# Study Guide: Antibody Substitutions Against a Bacterial Nucleotidyltransferase Domain

The target is the polymerase beta nucleotidyltransferase domain-containing protein from Bacteria.

Target sequence: MPFGLPPKIIDAIQAYFKQYPEVECVKVYGSRAMGTEKPGSDIDLAIFSNQDKTILVGKILGELEELSTPYLFDVTDYAKIEHPPLKDHIDRVGKIIYKKK

Starting binder, an antibody Fv with heavy (HC) and light (LC) variable domains, each numbered sequentially along its chain: VH: DVQLQESGPSLVKPSQTLSLTCSVTGDSVSSGRWSWIRKFPGNRLEYMGFVIDEGQTGYNPSLKSRISITRDTSKNQYYLDLNSVTTEDTATYYCANGYLKYWGQGTLVTVSA VL: DIVLTQSPATLSVTPGNSVSLSCRASQSVSYKLHWYQQKSHESPRLLIKYVSILESGIPSRFSGSGSGTDFTLSINSVETEDFGMYFCQQRRNGLFTFGGGTKLEIK

Backbone model:
Amino acid sequence: MPFGLPPKIIDAIQAYFKQYPEVECVKVYGSRAMGTEKPGSDIDLAIFSNQDKTILVGKILGELEELSTPYLFDVTDYAKIEHPPLKDHIDRVGKIIYKKK
Amino acid sequence: DVQLQESGPSLVKPSQTLSLTCSVTGDSVSSGRWSWIRKFPGNRLEYMGFVIDEGQTGYNPSLKSRISITRDTSKNQYYLDLNSVTTEDTATYYCANGYLKYWGQGTLVTVSA
Amino acid sequence: DIVLTQSPATLSVTPGNSVSLSCRASQSVSYKLHWYQQKSHESPRLLIKYVSILESGIPSRFSGSGSGTDFTLSINSVETEDFGMYFCQQRRNGLFTFGGGTKLEIK
Repeated sequence: MPFGLPPKIIDAIQAYFKQYPEVECVKVYGSRAMGTEKPGSDIDLAIFSNQDKTILVGKILGELEELSTPYLFDVTDYAKIEHPPLKDHIDRVGKIIYKKK
Repeated sequence: DVQLQESGPSLVKPSQTLSLTCSVTGDSVSSGRWSWIRKFPGNRLEYMGFVIDEGQTGYNPSLKSRISITRDTSKNQYYLDLNSVTTEDTATYYCANGYLKYWGQGTLVTVSA
Repeated sequence: DIVLTQSPATLSVTPGNSVSLSCRASQSVSYKLHWYQQKSHESPRLLIKYVSILESGIPSRFSGSGSGTDFTLSINSVETEDFGMYFCQQRRNGLFTFGGGTKLEIK
């Protein structure tokens, strides 16, 4: 199971991000990317954008909540990361869950 | 329209197990995240833990191995068991959905000899 | 262990005036910071999710701001029905924590 997630959950996440043409890809990071996740582990998502347009993290979090999954999300705008250890972690272990065609 | 309702004893003796039931209508406990929270005298809220799909759970480390959260999908209920209670476990206990938007009305449980 | 520290512990206000309630996190919680109101003999009510998104049915005099570690709940023109307890809550890593609360008293 990719990321320790059921296929229907992965499909819902992909369908959600498809509606945003500015999103080039989304990577899972953290425990679910490393295979060390627990049942309560967040789905940690890094958003990679192809535009200057600000990614509204709070809006995305609120909309992901509306998918009514048992999972909690964390969302990060990769271009806005100012914490080098986090950026290095995403670069090292991040795995694509969604890519714009 | 999710509705949650707590039920169980209002008085429990020290060293016993506190057992509560949450009855859910408007959604199925077979999917989603279902939580227990308690409020101590003095208005401090503590998140206790959850149960999710397949019966997997996550518990507040402060409750160590005293806590168990389970569900019965045929009755659309989920449960809290808290072992070896002391007077410090006296609180109002709430059940709530996974995003803590829908809460039960709460039930006061007093732990007293 | 993420600790949320709310200040002040008690805030007395005359109806019609505006107030701000503070919540500070011991480490970053990103945008996963939420605000609840609890009046006497009621269950907690979600006011604001993800820092600044008002829940449906919540009056527009409530607003939230902040990011990372420092967060604020603002109430413009406090009304008498607004008194009670206010809690911030974080949802990072699946196990939630609440702040110690701010009691809003009508002066």

Nobody has made or tested any binder described here; every structure and every effect on binding is a computed prediction.

## Trial 1: HC p.Ile52Phe, HC p.Asp53Pro and LC p.Ser30Asn

The first baseline is the starting binder. In CDR-H2, HC Ile52 rests against the target's Pro39 and Pro70, while its neighbor HC Asp53 only grazes Pro70. In CDR-L1, LC Ser30 makes marginal contact with the target's Asp74 and Val75. If I introduce all three substitutions together, does binding go down?

Prediction: No, it goes up, by a clear margin, and all three substitutions join the baseline.

In the model, HC Phe52 reaches Gly40 and Tyr71 as well as the two prolines, and HC Pro53 sits firmly against Pro70. LC Asn30 hydrogen-bonds to Asp74 and to the backbone of Val75. Elsewhere, LC Tyr50 gains a hydrogen bond to Glu65. A larger nonpolar surface beside the prolines and a new polar pairing could both help, but the trial cannot divide the credit.

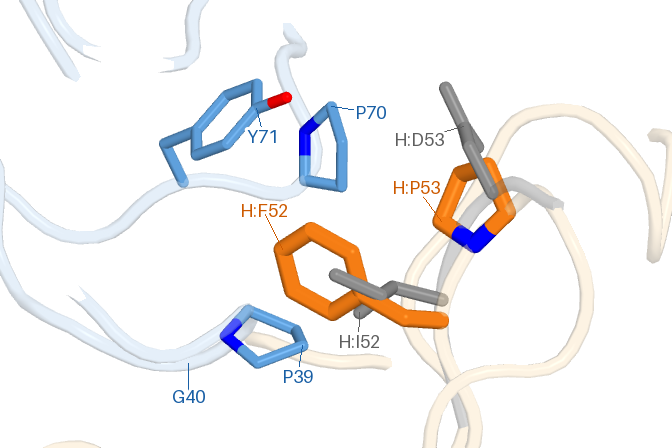
Close-up of HC p.Ile52Phe and HC p.Asp53Pro with the target's Pro39, Gly40, Pro70 and Tyr71; the old side chains are gray, the new ones orange and the target's residues blue. Throughout, dashed lines are the polar contacts of just the one model drawn; the text goes by what most predictions agree on, which may be fewer bonds.

## Trial 2: LC p.Lys32Leu

LC Lys32, in CDR-L1, forms a salt bridge with the target's Asp42, hydrogen-bonds through its side chain to the backbone of Phe73, and lies against Asp74. Leucine can do neither of the first two. Classify the effect of this substitution on interface affinity: enhancing, neutral, or detrimental?

Prediction: Enhancing, and by a large margin. LC Leu32 enters the baseline.

The new side chain touches the target's Leu61 and keeps its contact with Asp74, and LC Ile53 now rests on Gly58. The likely reason is that an uncharged, nonpolar side chain suits Leu61, whereas burying a lysine means stripping water from its charge, a cost its polar contacts may not repay.

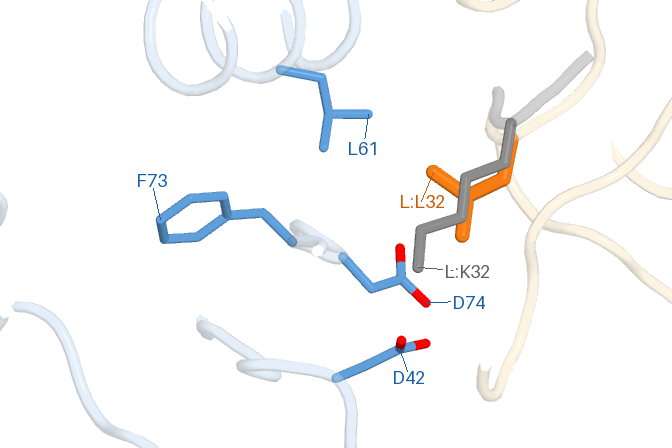
Close-up of LC p.Lys32Leu with the target's Asp42, Leu61, Phe73 and Asp74.

## Trial 3: HC p.Tyr99Trp

HC Tyr99, in CDR-H3, lies against the target's Glu65 and Leu72, and its side chain hydrogen-bonds to the backbone of Thr69 and Tyr71. In a hypothetical where the baseline acquires a tryptophan here, which direction would binding move?

Prediction: Downward, most likely, by a plain margin. The baseline keeps HC Tyr99.

HC Trp99 still covers Glu65 and Leu72, but both backbone hydrogen bonds disappear. Nearby, HC Arg33 loses its hydrogen bond to the backbone of Gly40, and LC Lys49 loses its salt bridge with Glu66. One inference is that the larger indole is hard to accommodate here and disturbs its neighbors.

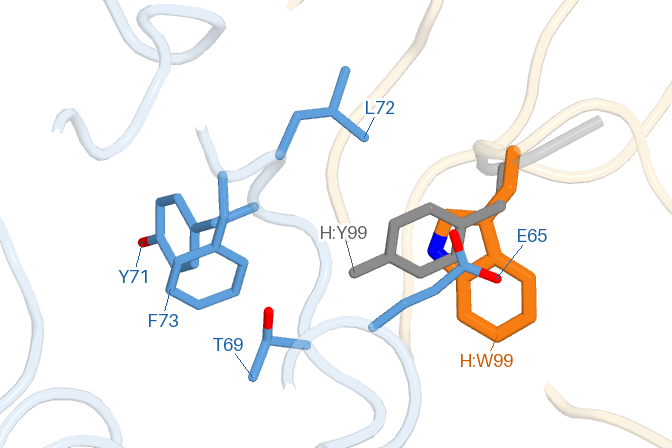
Close-up of HC p.Tyr99Trp with the target's Glu65, Thr69, Tyr71, Leu72 and Phe73.

## Trial 4: HC p.Tyr99Val

The same position now receives a much smaller side chain. HC Tyr99 still offers its ring to the target's Glu65 and Leu72 and its hydrogen bonds to the backbone of Thr69 and Tyr71. Suppose a supervisor asks whether the valine version is a better binder than the baseline. What is the answer?

Prediction: No, they're about on par. The baseline is unchanged.

HC Val99 touches only Glu65. Its own hydrogen bonds are gone, as is the one from HC Arg33 to the backbone of Gly40. Since tryptophan loses the same bonds and fares worse, their absence alone does not account for that earlier result. Excess size remains a reasonable suspect, because the small valine is tolerated.

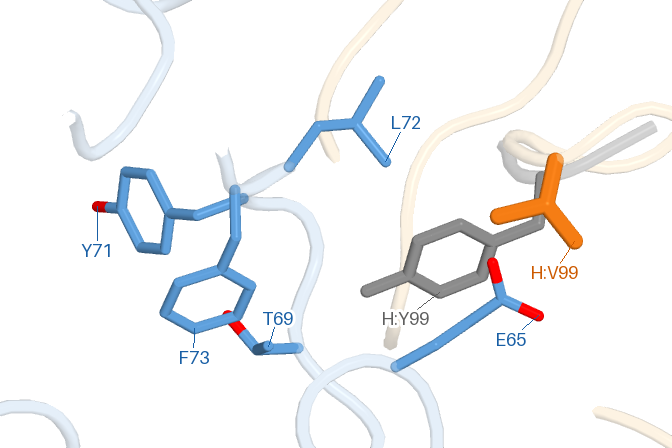
Close-up of HC p.Tyr99Val with the target's Glu65, Thr69, Tyr71, Leu72 and Phe73.

## Trial 5: LC p.Tyr31Met, LC p.Leu32Phe and LC p.Arg92Lys

Three light-chain residues change at once. LC Tyr31 covers the target's Val57, LC Leu32 sits against Leu61 and Asp74, and LC Arg92, in CDR-L3, forms a salt bridge with Asp74. If I introduce this trio, does binding go down?

Prediction: Yes, it drops, and heavily. None of the three is carried forward.

The model finds no placement of this variant that it trusts, so no new contacts can be read. Lysine keeps the positive charge of arginine, and phenylalanine stays nonpolar, so the loss is not obvious from charge or polarity. The trial cannot say which substitution is responsible.

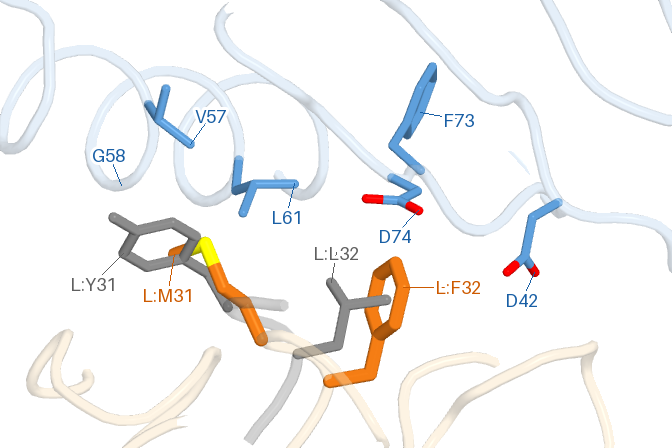
Close-up of LC p.Leu32Phe and LC p.Tyr31Met with the target's Asp42, Val57, Gly58, Leu61, Phe73 and Asp74.

## Trial 6: HC p.Pro53Trp

HC Pro53, in CDR-H2, makes a compact contact with the target's Pro70. Tryptophan offers far more surface. Classify the effect of this substitution on interface affinity: enhancing, neutral, or detrimental?

Prediction: Detrimental, by a plain margin. HC Pro53 stays in the baseline.

HC Trp53 spreads over the target's Pro6, Lys8, Ile9, Pro70 and Tyr71, while HC Arg33 no longer lies against Pro70. The contact list mostly grows, so it does not explain the decline. The useful lesson is that more contacts need not mean tighter predicted binding.

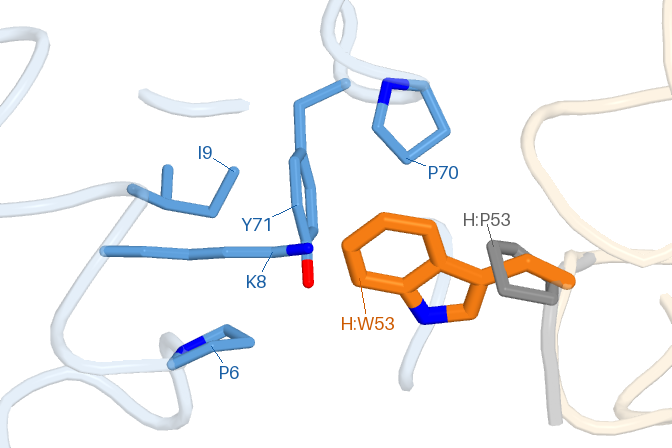
Close-up of HC p.Pro53Trp with the target's Pro6, Lys8, Ile9, Pro70 and Tyr71.

## Trial 7: HC p.Phe52Arg, HC p.Gln56Lys and HC p.Tyr99Gly

HC Phe52 covers the target's Pro39, Gly40, Pro70 and Tyr71. HC Gln56, also in CDR-H2, leans on Pro39, and HC Tyr99 serves Glu65, Leu72 and the backbone of Thr69 and Tyr71. In a hypothetical where the baseline acquires all three substitutions, which direction would binding move?

Prediction: Downward, most likely, and a long way. The baseline stays as it is.

No trustworthy pose emerges, so the new contacts remain unknown. The set removes two aromatic rings and adds two positive charges, which plausibly suits the nonpolar patch around Pro39 and Pro70 poorly. The share owed to each substitution is unresolved.

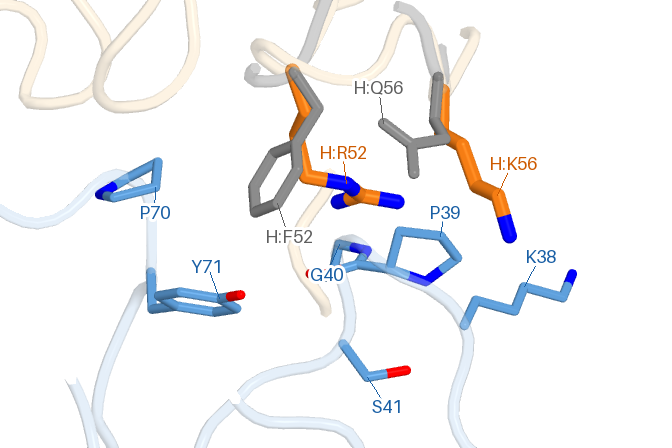
Close-up of HC p.Phe52Arg and HC p.Gln56Lys, with the variant laid onto the earlier design's pose, and the target's Lys38, Pro39, Gly40, Ser41, Pro70 and Tyr71.

## Trial 8: LC p.Tyr31Val

This trial changes LC Tyr31 alone. In the baseline its ring rests on the target's Val57. Is the valine version a better binder than the baseline, if a colleague needs a quick verdict?

Prediction: No, it's a poorer binder, by a plain margin. LC Tyr31 is retained.

LC Val31 makes only marginal contact with Val57 and Leu61. Both side chains can meet a nonpolar surface, but valine is much smaller, so the probable reason is lost coverage of Val57.

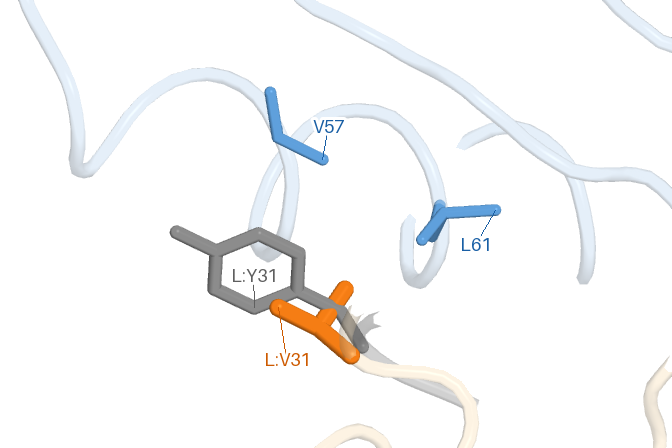
Close-up of LC p.Tyr31Val with the target's Val57 and Leu61.

## Trial 9: HC p.Pro53Asn

Position 53 of the heavy chain returns, this time with a small polar side chain replacing the proline that sits against the target's Pro70. If I introduce asparagine, does binding go down?

Prediction: No, it holds about steady. With no clear gain, HC Pro53 remains in the baseline.

HC Asn53 keeps the contact with Pro70. HC Arg33 loses its own contact with that proline, while LC Asn30 gains a hydrogen bond to Thr76. A modest side chain of either kind seems able to serve Pro70, which may be why the exchange costs little.

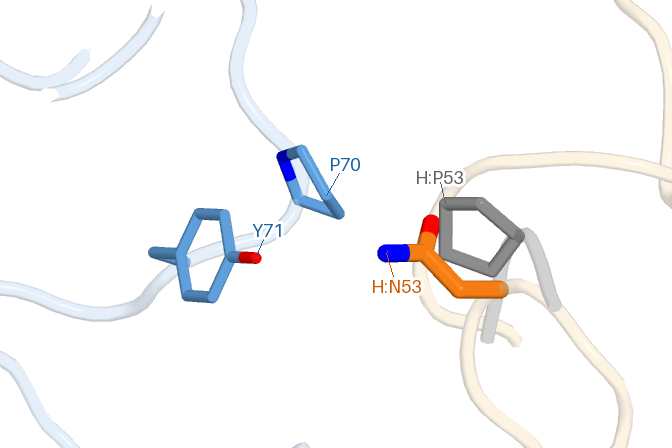
Close-up of HC p.Pro53Asn with the target's Pro70 and Tyr71.

## Trial 10: HC p.Phe52Asn

HC Phe52 lies across the target's Pro39, Gly40, Pro70 and Tyr71. Here asparagine replaces it, with no other change. Classify the effect on interface affinity: enhancing, neutral, or detrimental?

Prediction: Detrimental, by a plain margin. The baseline keeps HC Phe52.

HC Asn52 barely reaches Pro39 and loses the other three contacts, and HC Arg33 gives up its hydrogen bond to the backbone of Gly40. The likely reason is that a short polar side chain cannot replace the broad nonpolar ring that covers these prolines.

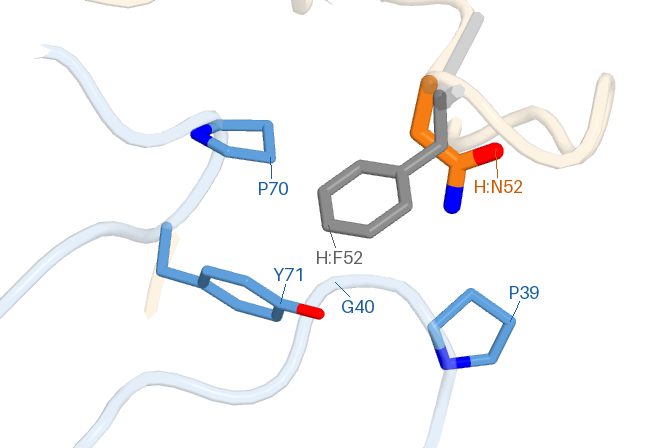
Close-up of HC p.Phe52Asn with the target's Pro39, Gly40, Pro70 and Tyr71.

## Trial 11: LC p.Asn93Arg

LC Asn93, in CDR-L3, contacts the target's Asp42 through a hydrogen bond from its own backbone, not its side chain. In a hypothetical where the baseline acquires arginine here, which direction would binding move?

Prediction: Probably nowhere; it stays about flat. LC Asn93 remains.

The backbone hydrogen bond survives, as it can when only the side chain changes, and LC Arg93 adds a salt bridge with the target's Asp44. Perhaps the gain from pairing the charges is offset by the cost of removing water from them.

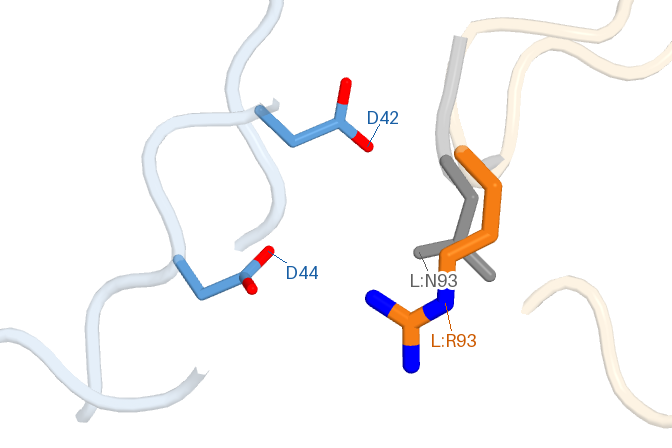
Close-up of LC p.Asn93Arg with the target's Asp42 and Asp44.

## Trial 12: HC p.Phe50Tyr

HC Phe50, in CDR-H2, sets its ring against the target's Gly40. Tyrosine keeps the ring and adds a hydroxyl group. Would the tyrosine version be a better binder than the baseline?

Prediction: No, they're about on par. HC Phe50 stays.

HC Tyr50 makes the same contact with Gly40, and no hydrogen bond to the target appears for the added hydroxyl. With the ring preserved and nothing gained, a flat result is unsurprising.

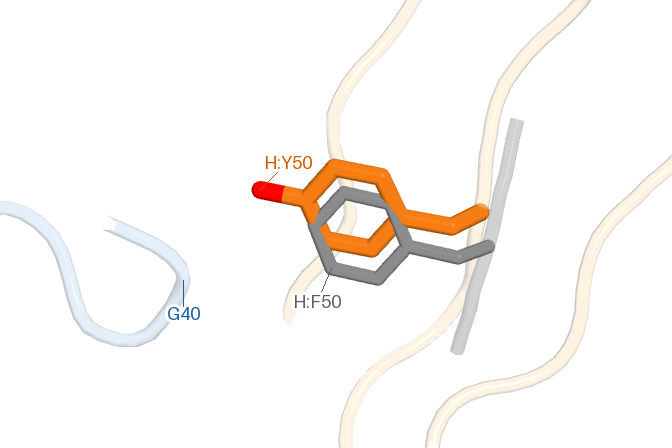
Close-up of HC p.Phe50Tyr with the target's Gly40.

## Trial 13: LC p.Leu95Gln

LC Leu95 belongs to CDR-L3 but has no lasting contact with the target. Glutamine is similar in length but polar. If I introduce this substitution, does binding go down?

Prediction: No, it goes up, by a clear margin. LC Gln95 joins the baseline.

LC Gln95 does not touch the target steadily either. The one gain listed is at a distance in sequence, where LC Asn30 hydrogen-bonds to Thr76. That same gain accompanies a flat result with HC p.Pro53Asn, so it is a weak explanation; the contacts leave this improvement largely unexplained.

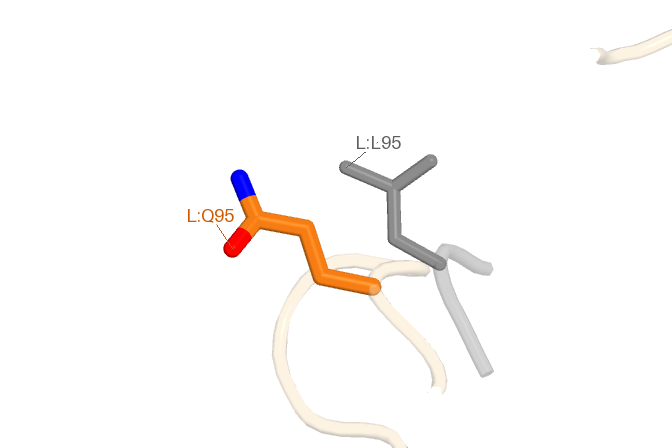
Close-up of LC p.Leu95Gln, with no target residue close enough to be drawn.

## Trial 14: HC p.Ser31Phe, HC p.Arg33Trp and LC p.Arg92Asn

HC Ser31, in CDR-H1, just grazes the target's Pro70. HC Arg33 lies against Pro70 and Leu72, and its side chain hydrogen-bonds to the backbone of Gly40 and Pro70. LC Arg92 holds its salt bridge with Asp74. Classify the effect of the combined substitutions: enhancing, neutral, or detrimental?

Prediction: Detrimental, by a large margin. All three are left out of the baseline.

HC Phe31 still only grazes Pro70. HC Trp33 keeps its nonpolar contacts and the bond to Pro70's backbone but loses the one to Gly40's. LC Asn92 has no steady contact. LC Arg91 gains a salt bridge with Asp42, while LC Gly94 loses its backbone hydrogen bond to that residue. Losing the positive charge opposite Asp74 may contribute, though the trial does not isolate it.

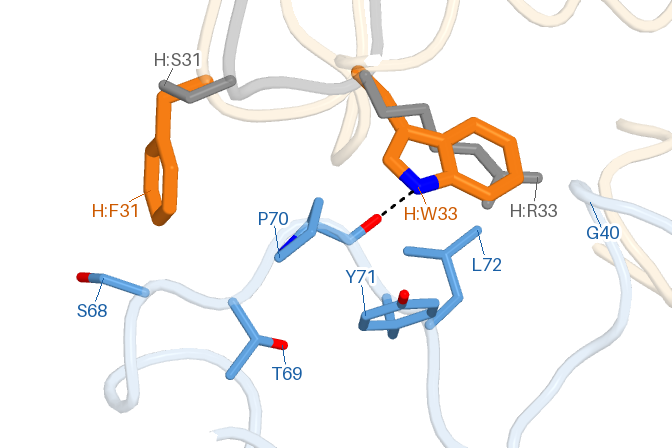
Close-up of HC p.Arg33Trp and HC p.Ser31Phe with the target's Gly40, Ser68, Thr69, Pro70, Tyr71 and Leu72.

## Trial 15: LC p.Tyr50Phe

LC Tyr50, in CDR-L2, lies against the target's Gly58, Leu61 and Gly62 and hydrogen-bonds to Glu65. Phenylalanine removes only the hydroxyl. In a hypothetical where the baseline acquires it, which direction would binding move?

Prediction: Probably nowhere; it stays about flat. The baseline keeps LC Tyr50.

LC Phe50 rests on Leu61, Gly62 and Glu65 without the hydrogen bond. Around Glu65 the salt bridges change hands: LC Arg91 gains one and LC Lys49 loses one. The retained ring, together with that exchange, may compensate for the missing hydroxyl.

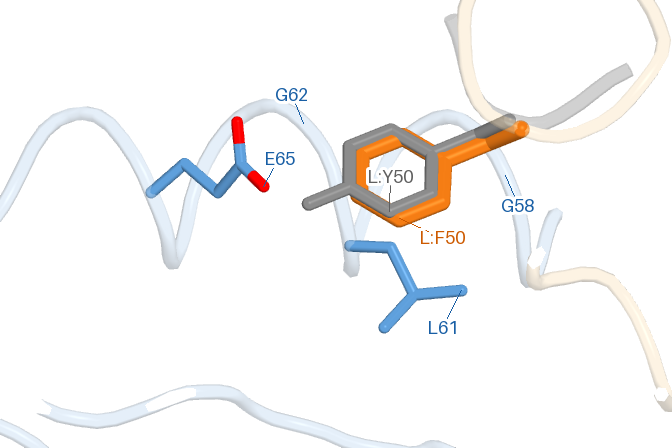
Close-up of LC p.Tyr50Phe with the target's Gly58, Leu61, Gly62 and Glu65.

## Trial 16: HC p.Arg33Val, HC p.Phe52Leu and LC p.Tyr50Pro

HC Arg33 supplies hydrogen bonds to the backbone of Gly40 and Pro70, HC Phe52 covers Pro39, Gly40, Pro70 and Tyr71, and LC Tyr50 serves Gly58, Leu61, Gly62 and Glu65. Is the version with all three replaced a better binder than the baseline?

Prediction: No, it's a much poorer binder. The baseline does not change.

HC Val33 touches only Pro70, HC Leu52 only Pro39, and LC Pro50 only Leu61 and Glu65. LC Arg91 trades its contact with Leu72 for a salt bridge with Glu65, and LC Lys49 loses its own bridge there. Smaller side chains and fewer polar contacts plausibly weaken the interface together, with no way to rank the three.

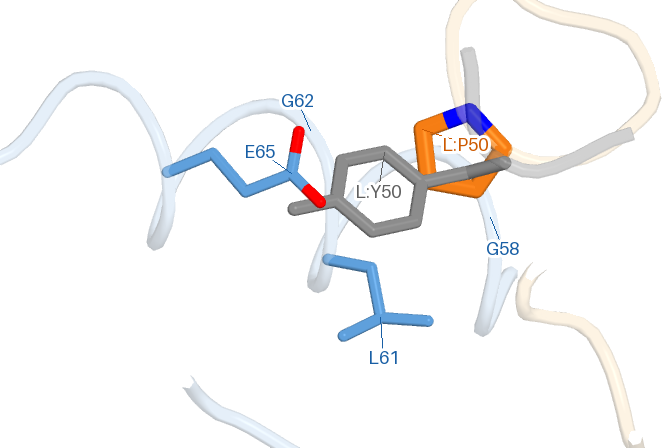
Close-up of LC p.Tyr50Pro with the target's Gly58, Leu61, Gly62 and Glu65.

## Trial 17: HC p.Tyr99Ala, LC p.Leu32Gly and LC p.Tyr50His

In the current baseline, HC Tyr99 lies against Glu65 and Leu72 and hydrogen-bonds to the backbone of Tyr71. LC Leu32 covers Leu61 and Asp74, and LC Tyr50 has the contacts described above. If I introduce all three substitutions, does binding go down?

Prediction: Yes, it drops, by a large margin. None is carried forward.

HC Ala99 only grazes Glu65, and LC Gly32 has no steady contact. LC His50 keeps Leu61 and the hydrogen bond to Glu65. LC Arg91 loses its hydrogen bond to the backbone of Phe73, and LC Gly94 its backbone bond to Asp42. Lost nonpolar surface is a likely factor, but the individual shares are unknown.

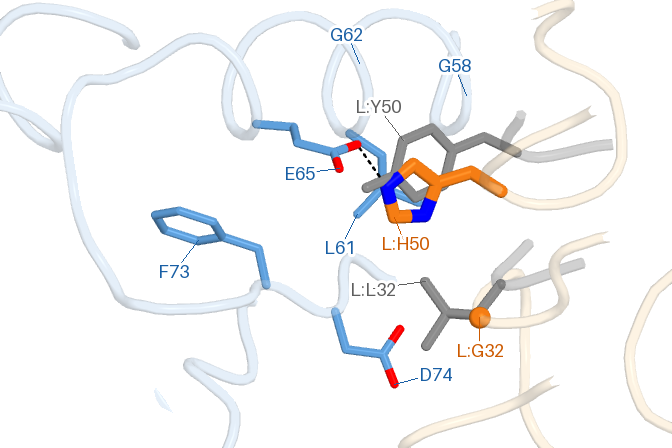
Close-up of LC p.Tyr50His and LC p.Leu32Gly with the target's Gly58, Leu61, Gly62, Glu65, Phe73 and Asp74.

## The overall best design

The best design is the baseline set in trial 13. It carries HC p.Ile52Phe, HC p.Asp53Pro, LC p.Ser30Asn, LC p.Lys32Leu and LC p.Leu95Gln, and it is predicted to bind far better than the starting binder.

Best design: VH: DVQLQESGPSLVKPSQTLSLTCSVTGDSVSSGRWSWIRKFPGNRLEYMGFVFPEGQTGYNPSLKSRISITRDTSKNQYYLDLNSVTTEDTATYYCANGYLKYWGQGTLVTVSA VL: DIVLTQSPATLSVTPGNSVSLSCRASQSVNYLLHWYQQKSHESPRLLIKYVSILESGIPSRFSGSGSGTDFTLSINSVETEDFGMYFCQQRRNGQFTFGGGTKLEIK

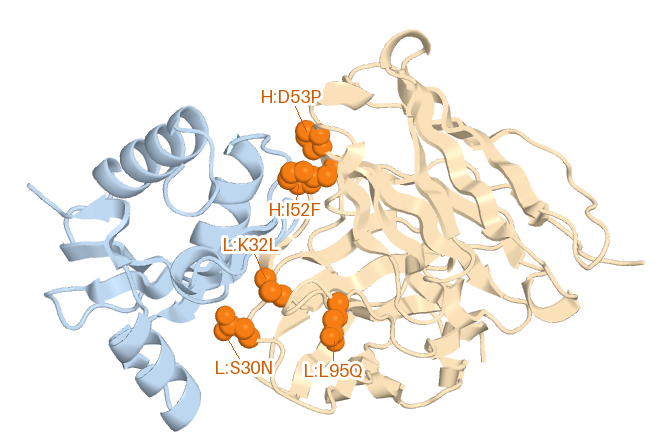
The whole final complex, with the target pale blue, the binder pale orange, and the side chains that differ from the start shown as orange spheres.

## What this target wants from a binder

On the heavy chain, the predictions favor a broad aromatic side chain at position 52, over the target's Pro39, Gly40, Pro70 and Tyr71; asparagine alone weakens it. Position 53 favors something compact against Pro70: proline and asparagine are about equal, and tryptophan is worse. Position 50 accepts phenylalanine or tyrosine beside Gly40. Position 99 accepts tyrosine or valine but not tryptophan. HC Arg33 makes attractive polar contacts, though its replacements appear only in combinations.

On the light chain, position 32 strongly favors leucine over lysine near Leu61. Position 31 favors tyrosine over valine against Val57. Position 50 does equally well with tyrosine or phenylalanine, which points to the ring more than the hydroxyl. Position 93 accepts asparagine or arginine. Glutamine at position 95 helps for reasons the contacts do not show.

The target's acidic residues offer partners for positive charge: LC Lys49 pairs with Glu65 and Glu66, and LC Arg92 with Asp74. Keeping both is sensible but not proven, since LC Lys49 is never changed and LC Arg92 changes only alongside other residues. LC Asn30 likewise arrives in a group, so its own value is unsettled.

The predictions advise against a lysine at LC position 32, a short polar side chain at HC position 52, and tryptophan at HC positions 53 or 99. They also caution against judging a substitution by its number of contacts, or assuming that every added salt bridge pays.